The target is a DUF4258 domain-containing protein from an unclassified Fibrobacter: MNITDHAADQMKKRGFTAEMLGKLVKGRYWLKLSPQRKDRYLITGFVDGKWWTVVTEKDLYTMVTVRRAHASEIEGD

The starting binder is a nanobody (VHH): QVQLQESGGGLVQAGGSLRLSCAASGTTDGIFLTGWYRQAPGKERELVAGITSGDDTVYADSVKSRFTISRDNAKNTVYLQMNSLKPEDTAVYYCAALTVDGGIRRYWGQGTQVTVSS

Computed backbone of the complex, before any changes:
């Protein structure tokens, strides 16, 4: 994955590792368009007891940031 | 260690339909997301549609309601059904697969040409 400088800083700040990213996409996760930004996609999954959201650019490959998931993101469909 | 082969491109009249196929081979068990991208001459490659291993789908605004992405797991194949084709859809279409194999990697197919005549 292409990791922007900002995304790398957020990973370090929030304790989200490259290993956790692998776990996220190997488990149950969801993909949806960001309701806030039409040029962003959200990948939400459960890793090590916590829900995380990876935000990507339109290419689905460039990570813009990573954060704890919002409640609305966890409900899924 | 993933190879992708696109097929189903060609020349079609505006308003017509095509179905593209992306057959995956090699170490395919790590694929978690497959996407269709396209590149017109002089333009950047853009996402058209994506599908996850759990069947979540996303579409570019320009193709929404006209294109449908789907997957046949038994064949390791992802499809793009393209209906109501417009000359603006003319491009080389590429599939890509995202895998977990020591990290997250992206593999590209070689592309298939779609040409929509007016």

The site spans the target's helical Leu21, Val25 and Lys26, its strand residues Trp30, Leu31 and Tyr41, and its loop residues Met1, Tyr29, Asp59, Leu60 and Tyr61. All three CDR loops of the nanobody reach it, along with framework residues Tyr37 and Leu47.

Every structure and binding effect here comes from computation, not experiment. Numbering is sequential along each chain. Swaps are always in the nanobody, and each mutant is compared with the parent, the best design so far.

## Positions 32, 33 and 104

What does Phe32→Tyr + Leu33→Pro + Ile104→His do?

It is predicted to diminish binding sharply. In the parent, these side chains lie against nonpolar target surface: Phe32 on Val25 and Tyr29, Leu33 on Leu60, and Ile104 on Met1, Leu21 and Val25. The mutant has no reliable placement, so added polarity and proline's backbone constraint are only possible causes.

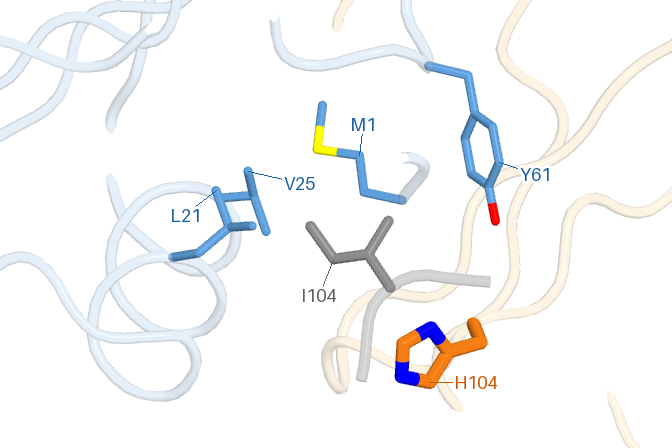
Ile104→His overlaid on the parent's pose, with the old side chain gray, the new one orange, and target Met1, Leu21, Val25 and Tyr61 blue. In every panel, a dashed line is a polar contact in that particular model; only those that persist from model to model count as bonds in the text.

## Leucine at 32

How does Phe32→Leu fare in CDR1?

The result is a large predicted loss. Phe32 rests on target Val25 and Tyr29 and makes a backbone hydrogen bond to the latter. Leucine is also hydrophobic, yet yields no dependable pose, suggesting that the ring's size and flat shape matter.

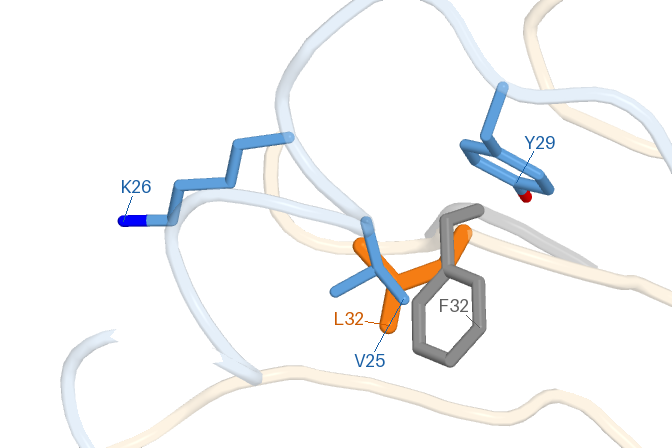
Phe32→Leu beside target Val25, Lys26 and Tyr29.

## Positions 32, 58 and 98

What about Phe32→Tyr + Val58→Tyr + Leu98→Ile?

This is expected to reduce affinity greatly. The parent's Val58 meets target Leu31 and Tyr41, and its Leu98 meets target Tyr61. Tyrosine may be too bulky at 58, but the mutant's geometry is uncertain and no swap can be singled out.

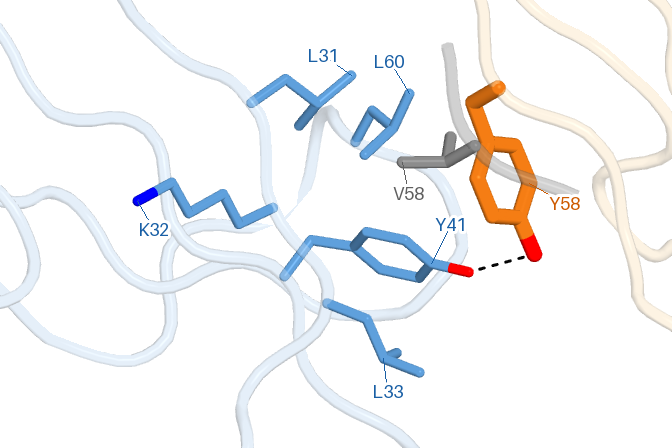
Val58→Tyr with target Leu31, Lys32 and Tyr41.

## Positions 32, 52, 98 and 100

What follows from Phe32→Met + Thr52→Arg + Leu98→Val + Val100→Leu?

A steep loss is predicted, with no clear binding mode. The nanobody gives up its ring at 32 and puts a long, charged arginine where Thr52 fits against target Tyr29 and Leu31. The CDR3 swaps, near target Tyr61 and Lys26, may also contribute.

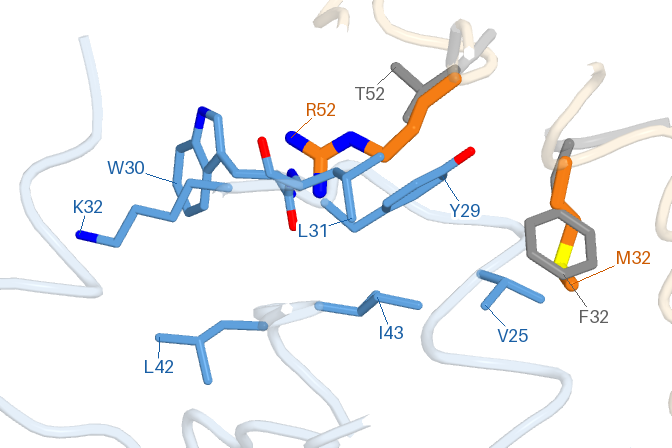
Thr52→Arg and Phe32→Met overlaid on the parent's pose, near target Val25, Tyr29 and Leu31.

## Along CDR2

How does Thr52→Ile + Ser53→Asn + Val58→Ile + Tyr59→Ser compare?

It is predicted to be very harmful. The parent's Ser53 hydrogen-bonds to target Tyr29, while its Tyr59 only grazes target Tyr41. Enlarging positions 52, 53 and 58 could crowd the loop against the target, though the new contacts cannot be established.

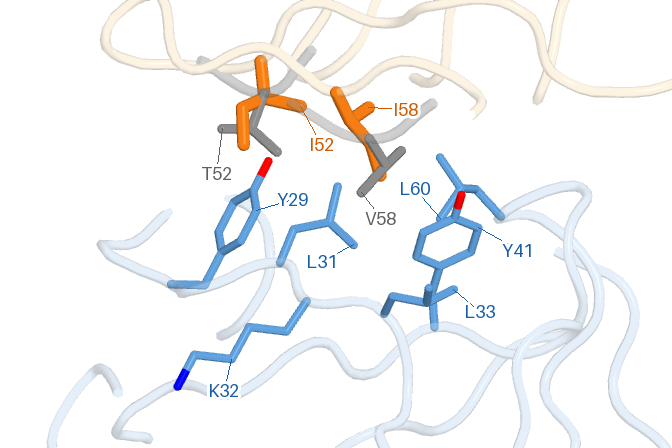
Val58→Ile and Thr52→Ile beside target Tyr29, Leu31 and Tyr41.

## Tryptophan at 56

What happens with Asp56→Trp in CDR2?

Predicted binding falls steeply. Tryptophan still leans on target Trp30, but aspartate's hydrogen bond to the backbone of target Leu31 disappears, as does the bond from nanobody Ser53 to target Tyr29. A bigger surface apparently cannot replace these polar links.

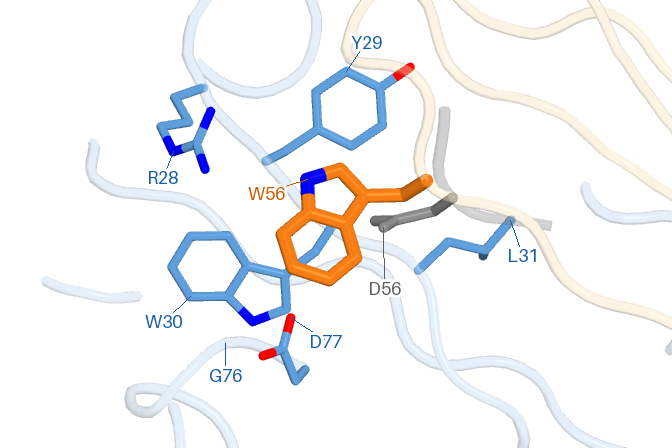
Asp56→Trp with target Tyr29, Trp30 and Leu31.

## Aspartate at 32

What is the effect of Phe32→Asp?

It is expected to reduce affinity severely, and no convincing complex emerges. A short, charged side chain replaces the ring against target Val25 and Tyr29. This probably sacrifices packing and adds the cost of taking a charge out of water.

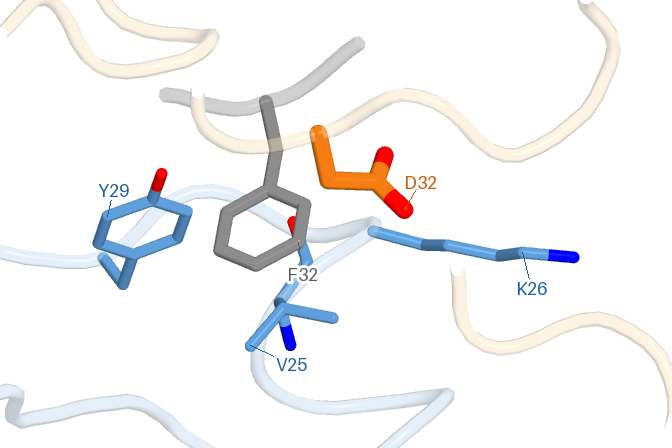
Phe32→Asp near target Val25, Lys26 and Tyr29.

## Positions 52, 58 and 106

How do the conservative swaps Thr52→Val + Val58→Ile + Arg106→Lys fare?

Together they bring a large predicted loss. They remove a hydroxyl beside target Tyr29 and Leu31, add bulk near target Tyr41, and take arginine away from target Tyr61. Without a trustworthy pose, the cause stays open.

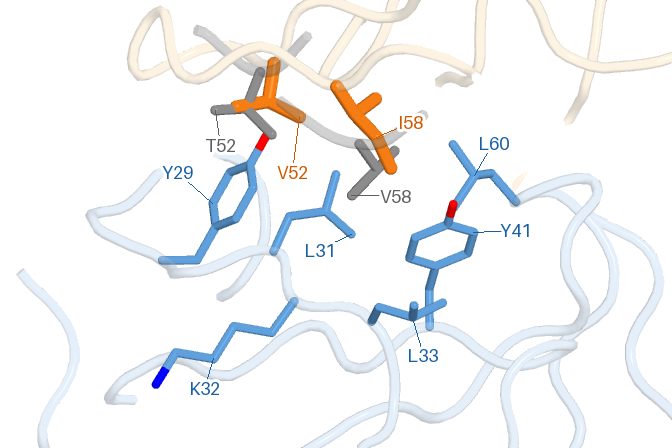
Val58→Ile and Thr52→Val with target Tyr29, Leu31 and Tyr41.

## Isoleucine at 33

What does Leu33→Ile do in CDR1?

It is predicted to boost binding, and this mutant becomes the parent. Leucine presses on target Leu60, whereas isoleucine lightly brushes target Tyr29, Leu31, Ile43 and Leu60. Branching nearer the backbone may suit this hydrophobic patch, although such faint contacts hardly explain the gain.

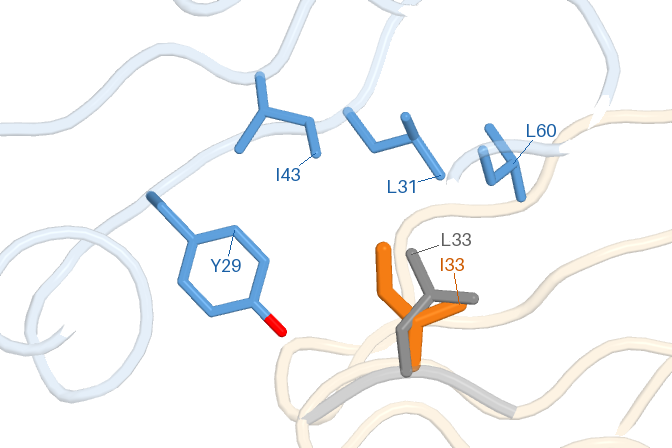
Leu33→Ile among target Tyr29, Leu31, Ile43 and Leu60.

## Tryptophan at 58

And Val58→Trp in CDR2?

This swap is predicted to be very harmful. Valine nestles against target Leu31 and Tyr41, and with tryptophan the nanobody cannot be placed with confidence. Limited room is a likely reason, consistent with the earlier mutants carrying tyrosine or isoleucine here.

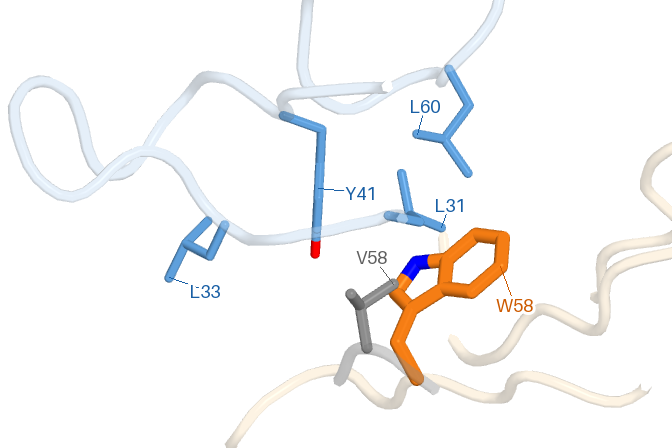
Val58→Trp beside target Leu31, Leu33, Tyr41 and Leu60.

## Positions 32, 58, 105 and 106

What comes of Phe32→Tyr + Val58→Tyr + Arg105→Lys + Arg106→Ser?

Affinity is expected to drop sharply. The mutant, whose pose is unresolved, again adds a hydroxyl at 32 and bulk at 58. It also shortens residue 106, which lies on target Tyr61 in the parent. Any of these could contribute.

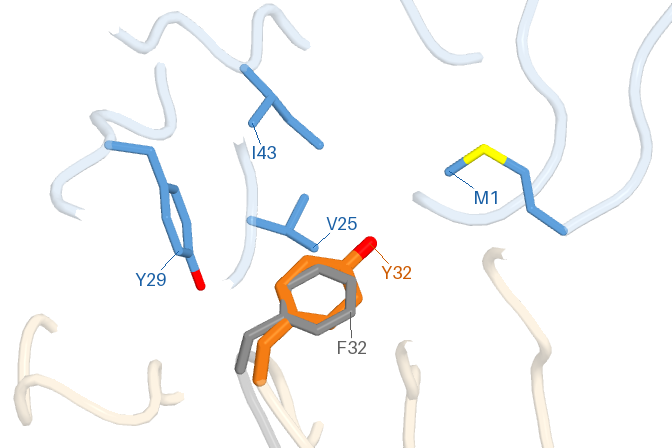
Phe32→Tyr with target Met1, Val25, Tyr29 and Ile43.

## Positions 33, 52 and 104

Where does Ile33→Leu + Thr52→Val + Ile104→Tyr lead?

It leads to a large predicted loss. Tyr104 keeps the backbone pairing with target Met1 but trades packing on target Val25 for Tyr61. It also hydrogen-bonds to the target backbone at Leu60, as nanobody Arg106 now does at Asp59, and Leu33 returns to target Leu60.

In CDR2, Val52 keeps threonine's partners, yet Ser53 loses its hydrogen bonds to target Tyr29 and Asp56 leaves target Trp30. The new bonds seem not to make up for what is lost.

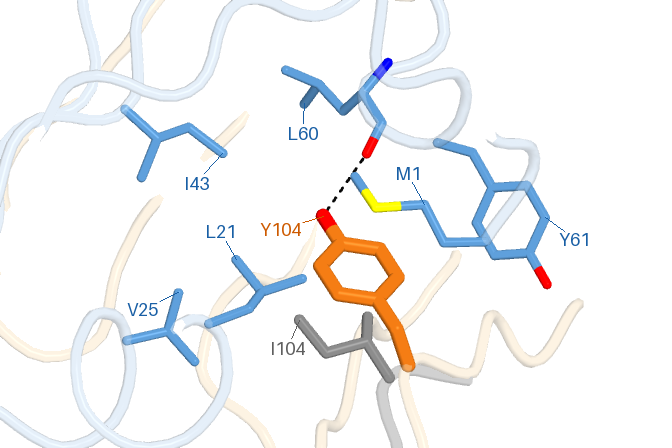
Ile104→Tyr among target Met1, Leu21, Val25, Leu60 and Tyr61.

## Positions 32, 98, 104 and 105

What about Phe32→Lys + Leu98→Lys + Ile104→Leu + Arg105→Gly?

The combination is predicted to diminish binding greatly. Lysines replace hydrophobic residues that cover target Val25, Tyr29, Leu60 and Tyr61. Burying those charges is plausibly costly, but there is no credible pose to confirm it.

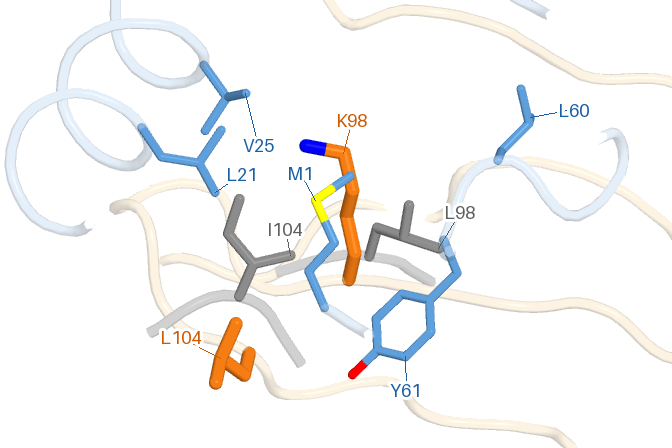
Ile104→Leu and Leu98→Lys overlaid on the parent's pose, near target Met1, Leu21, Leu60 and Tyr61.

## Positions 32, 53 and 100

How does Phe32→Val + Ser53→Trp + Val100→Asn turn out?

A heavy loss is predicted, and the arrangement of the complex is uncertain. Besides the ring at 32, the nanobody loses the serine hydroxyl that bonds to target Tyr29. Polar asparagine may also suit target Val25 and Lys26 less well than valine does.

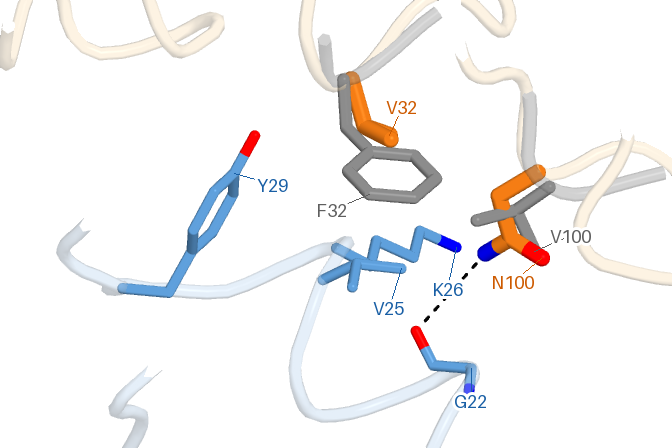
Val100→Asn and Phe32→Val beside target Gly22, Val25, Lys26 and Tyr29.

## Positions 53, 56 and 58

What does Ser53→Gly + Asp56→Pro + Val58→Phe do?

It is expected to reduce affinity markedly. Glycine and proline cannot supply the side-chain hydrogen bonds to target Tyr29 and Leu31, and both may reshape CDR2. Phenylalanine adds bulk near target Tyr41. These remain inferences, since the mutant finds no well-defined position.

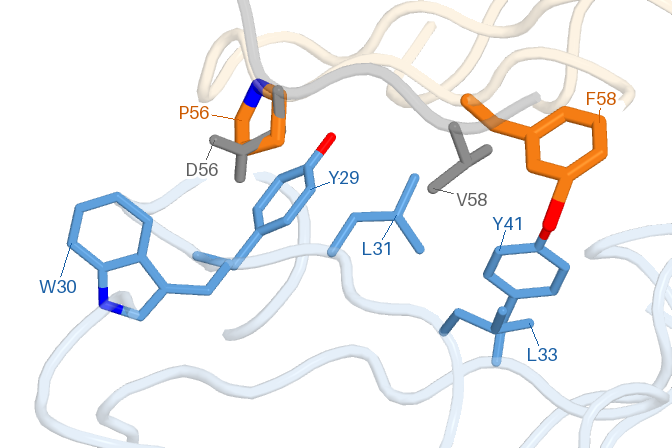
Val58→Phe and Asp56→Pro with target Tyr29, Trp30, Leu31 and Tyr41.

## Serine at 29

What is the effect of Asp29→Ser in CDR1?

It is predicted to be harmless, with binding about unchanged, and the parent keeps Asp29. Neither side chain makes lasting contact with the target, which probably explains the indifference.

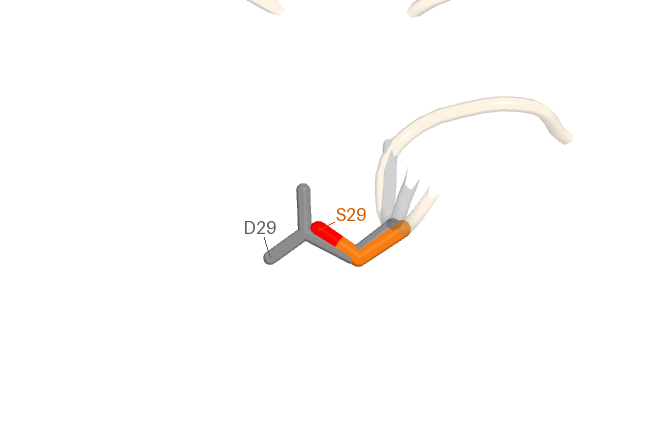
Asp29→Ser, with no target residue near enough to show.

## Positions 52, 102 and 105

How does Thr52→Ser + Gly102→Asp + Arg105→Thr compare?

It is expected to enhance affinity, and all three swaps are carried forward. Ser52 still meets target Tyr29 and Leu31, Asp102 has no stable partner, and Thr105 merely skims target Tyr61. Nanobody Ile33 and Asp56 now settle on target Leu31, with Asp56 leaving target Trp30. Removing a methyl at 52 may allow a closer fit, but that swap is not tested alone.

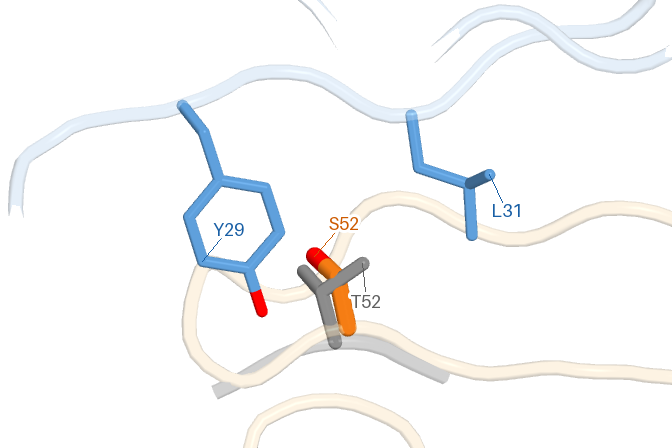
Thr52→Ser beside target Tyr29 and Leu31.

## Positions 30, 34, 98 and 103

What follows from Gly30→Ser + Thr34→Ser + Leu98→Met + Gly103→Thr?

The set gives a predicted gain and becomes the parent. Only residue 98 steadily touches the target, where flexible methionine reaches Leu60 as well as Tyr61. Nanobody Arg106 gains hydrogen bonds to target Asp59 and Tyr61, while Ile33 eases off target Leu31. A better seat for CDR3 is plausible, though the other swaps could also help by shaping the loops.

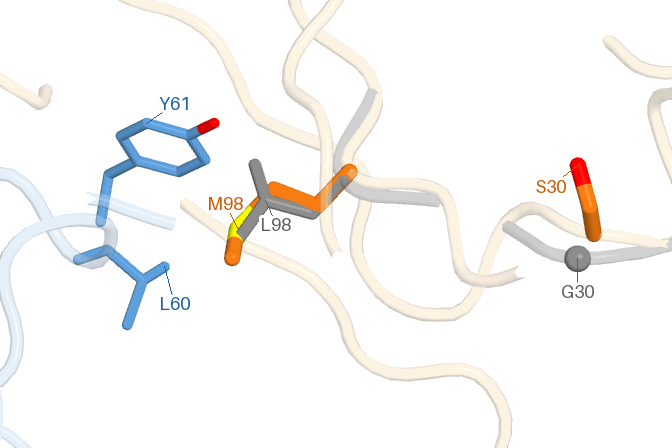
Leu98→Met and Gly30→Ser, with target Leu60 and Tyr61.

## Positions 52, 104 and 105

What happens with Ser52→Leu + Ile104→Met + Thr105→Leu?

This is predicted to be very harmful, so the parent stands. Leucine may overfill the space by target Tyr29 and Leu31, and methionine may fit target Met1, Leu21 and Val25 less snugly. The modelled complex is too uncertain to tell.

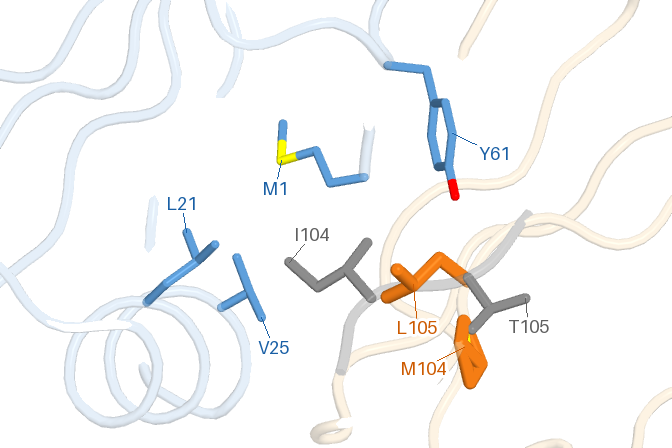
Ile104→Met and Thr105→Leu overlaid on the parent's pose, near target Met1, Leu21, Val25 and Tyr61.

## The resulting design

Which design comes out best?

It carries Gly30→Ser + Leu33→Ile + Thr34→Ser + Thr52→Ser + Leu98→Met + Gly102→Asp + Gly103→Thr + Arg105→Thr, with a confidently modelled interface and a large predicted gain over the start.

Its sequence is: QVQLQESGGGLVQAGGSLRLSCAASGTTDSIFISGWYRQAPGKERELVAGISSGDDTVYADSVKSRFTISRDNAKNTVYLQMNSLKPEDTAVYYCAAMTVDDTITRYWGQGTQVTVSS

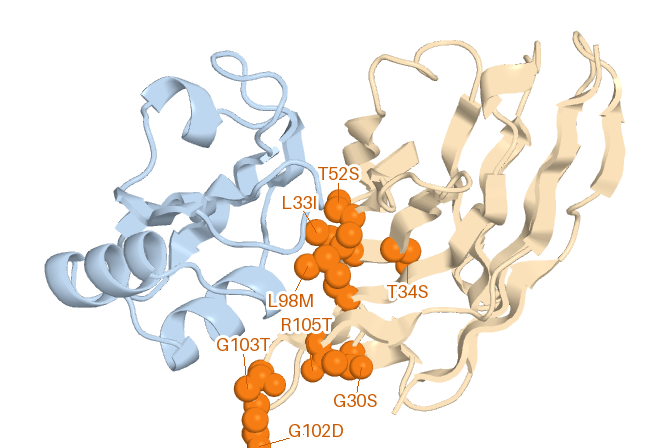
The whole final complex, with the target pale blue, the nanobody pale orange, and side chains that differ from the start as orange spheres.

## What the target wants

What do the predictions favor in a binder?

They favor closely fitted hydrophobic side chains supported by hydrogen bonds, many involving backbone. Single swaps give the firmest evidence: keep aromatic Phe32 on target Val25 and Tyr29, Asp56 bonded to the backbone of target Leu31, and compact Val58 against target Leu31, Lys32 and Tyr41. At nanobody position 33, isoleucine is preferred to leucine.

Combined swaps point more tentatively to small serines at 52 and 53 beside target Tyr29, Met98 on target Leu60 and Tyr61, and Val100 on the target helix. They also favor keeping Ile104 against target Met1, Leu21 and Val25, and Arg106 at target Asp59 and Tyr61. Framework Tyr37 and Leu47 remain in contact but are never varied.

The predictions argue against replacing the ring at 32, enlarging 52 or 58, removing CDR2's hydrogen bonds, or putting charge on the hydrophobic patches. Every mutant that introduces an aromatic residue is predicted to bind far worse, so modest adjustments of shape look more promising here than added bulk.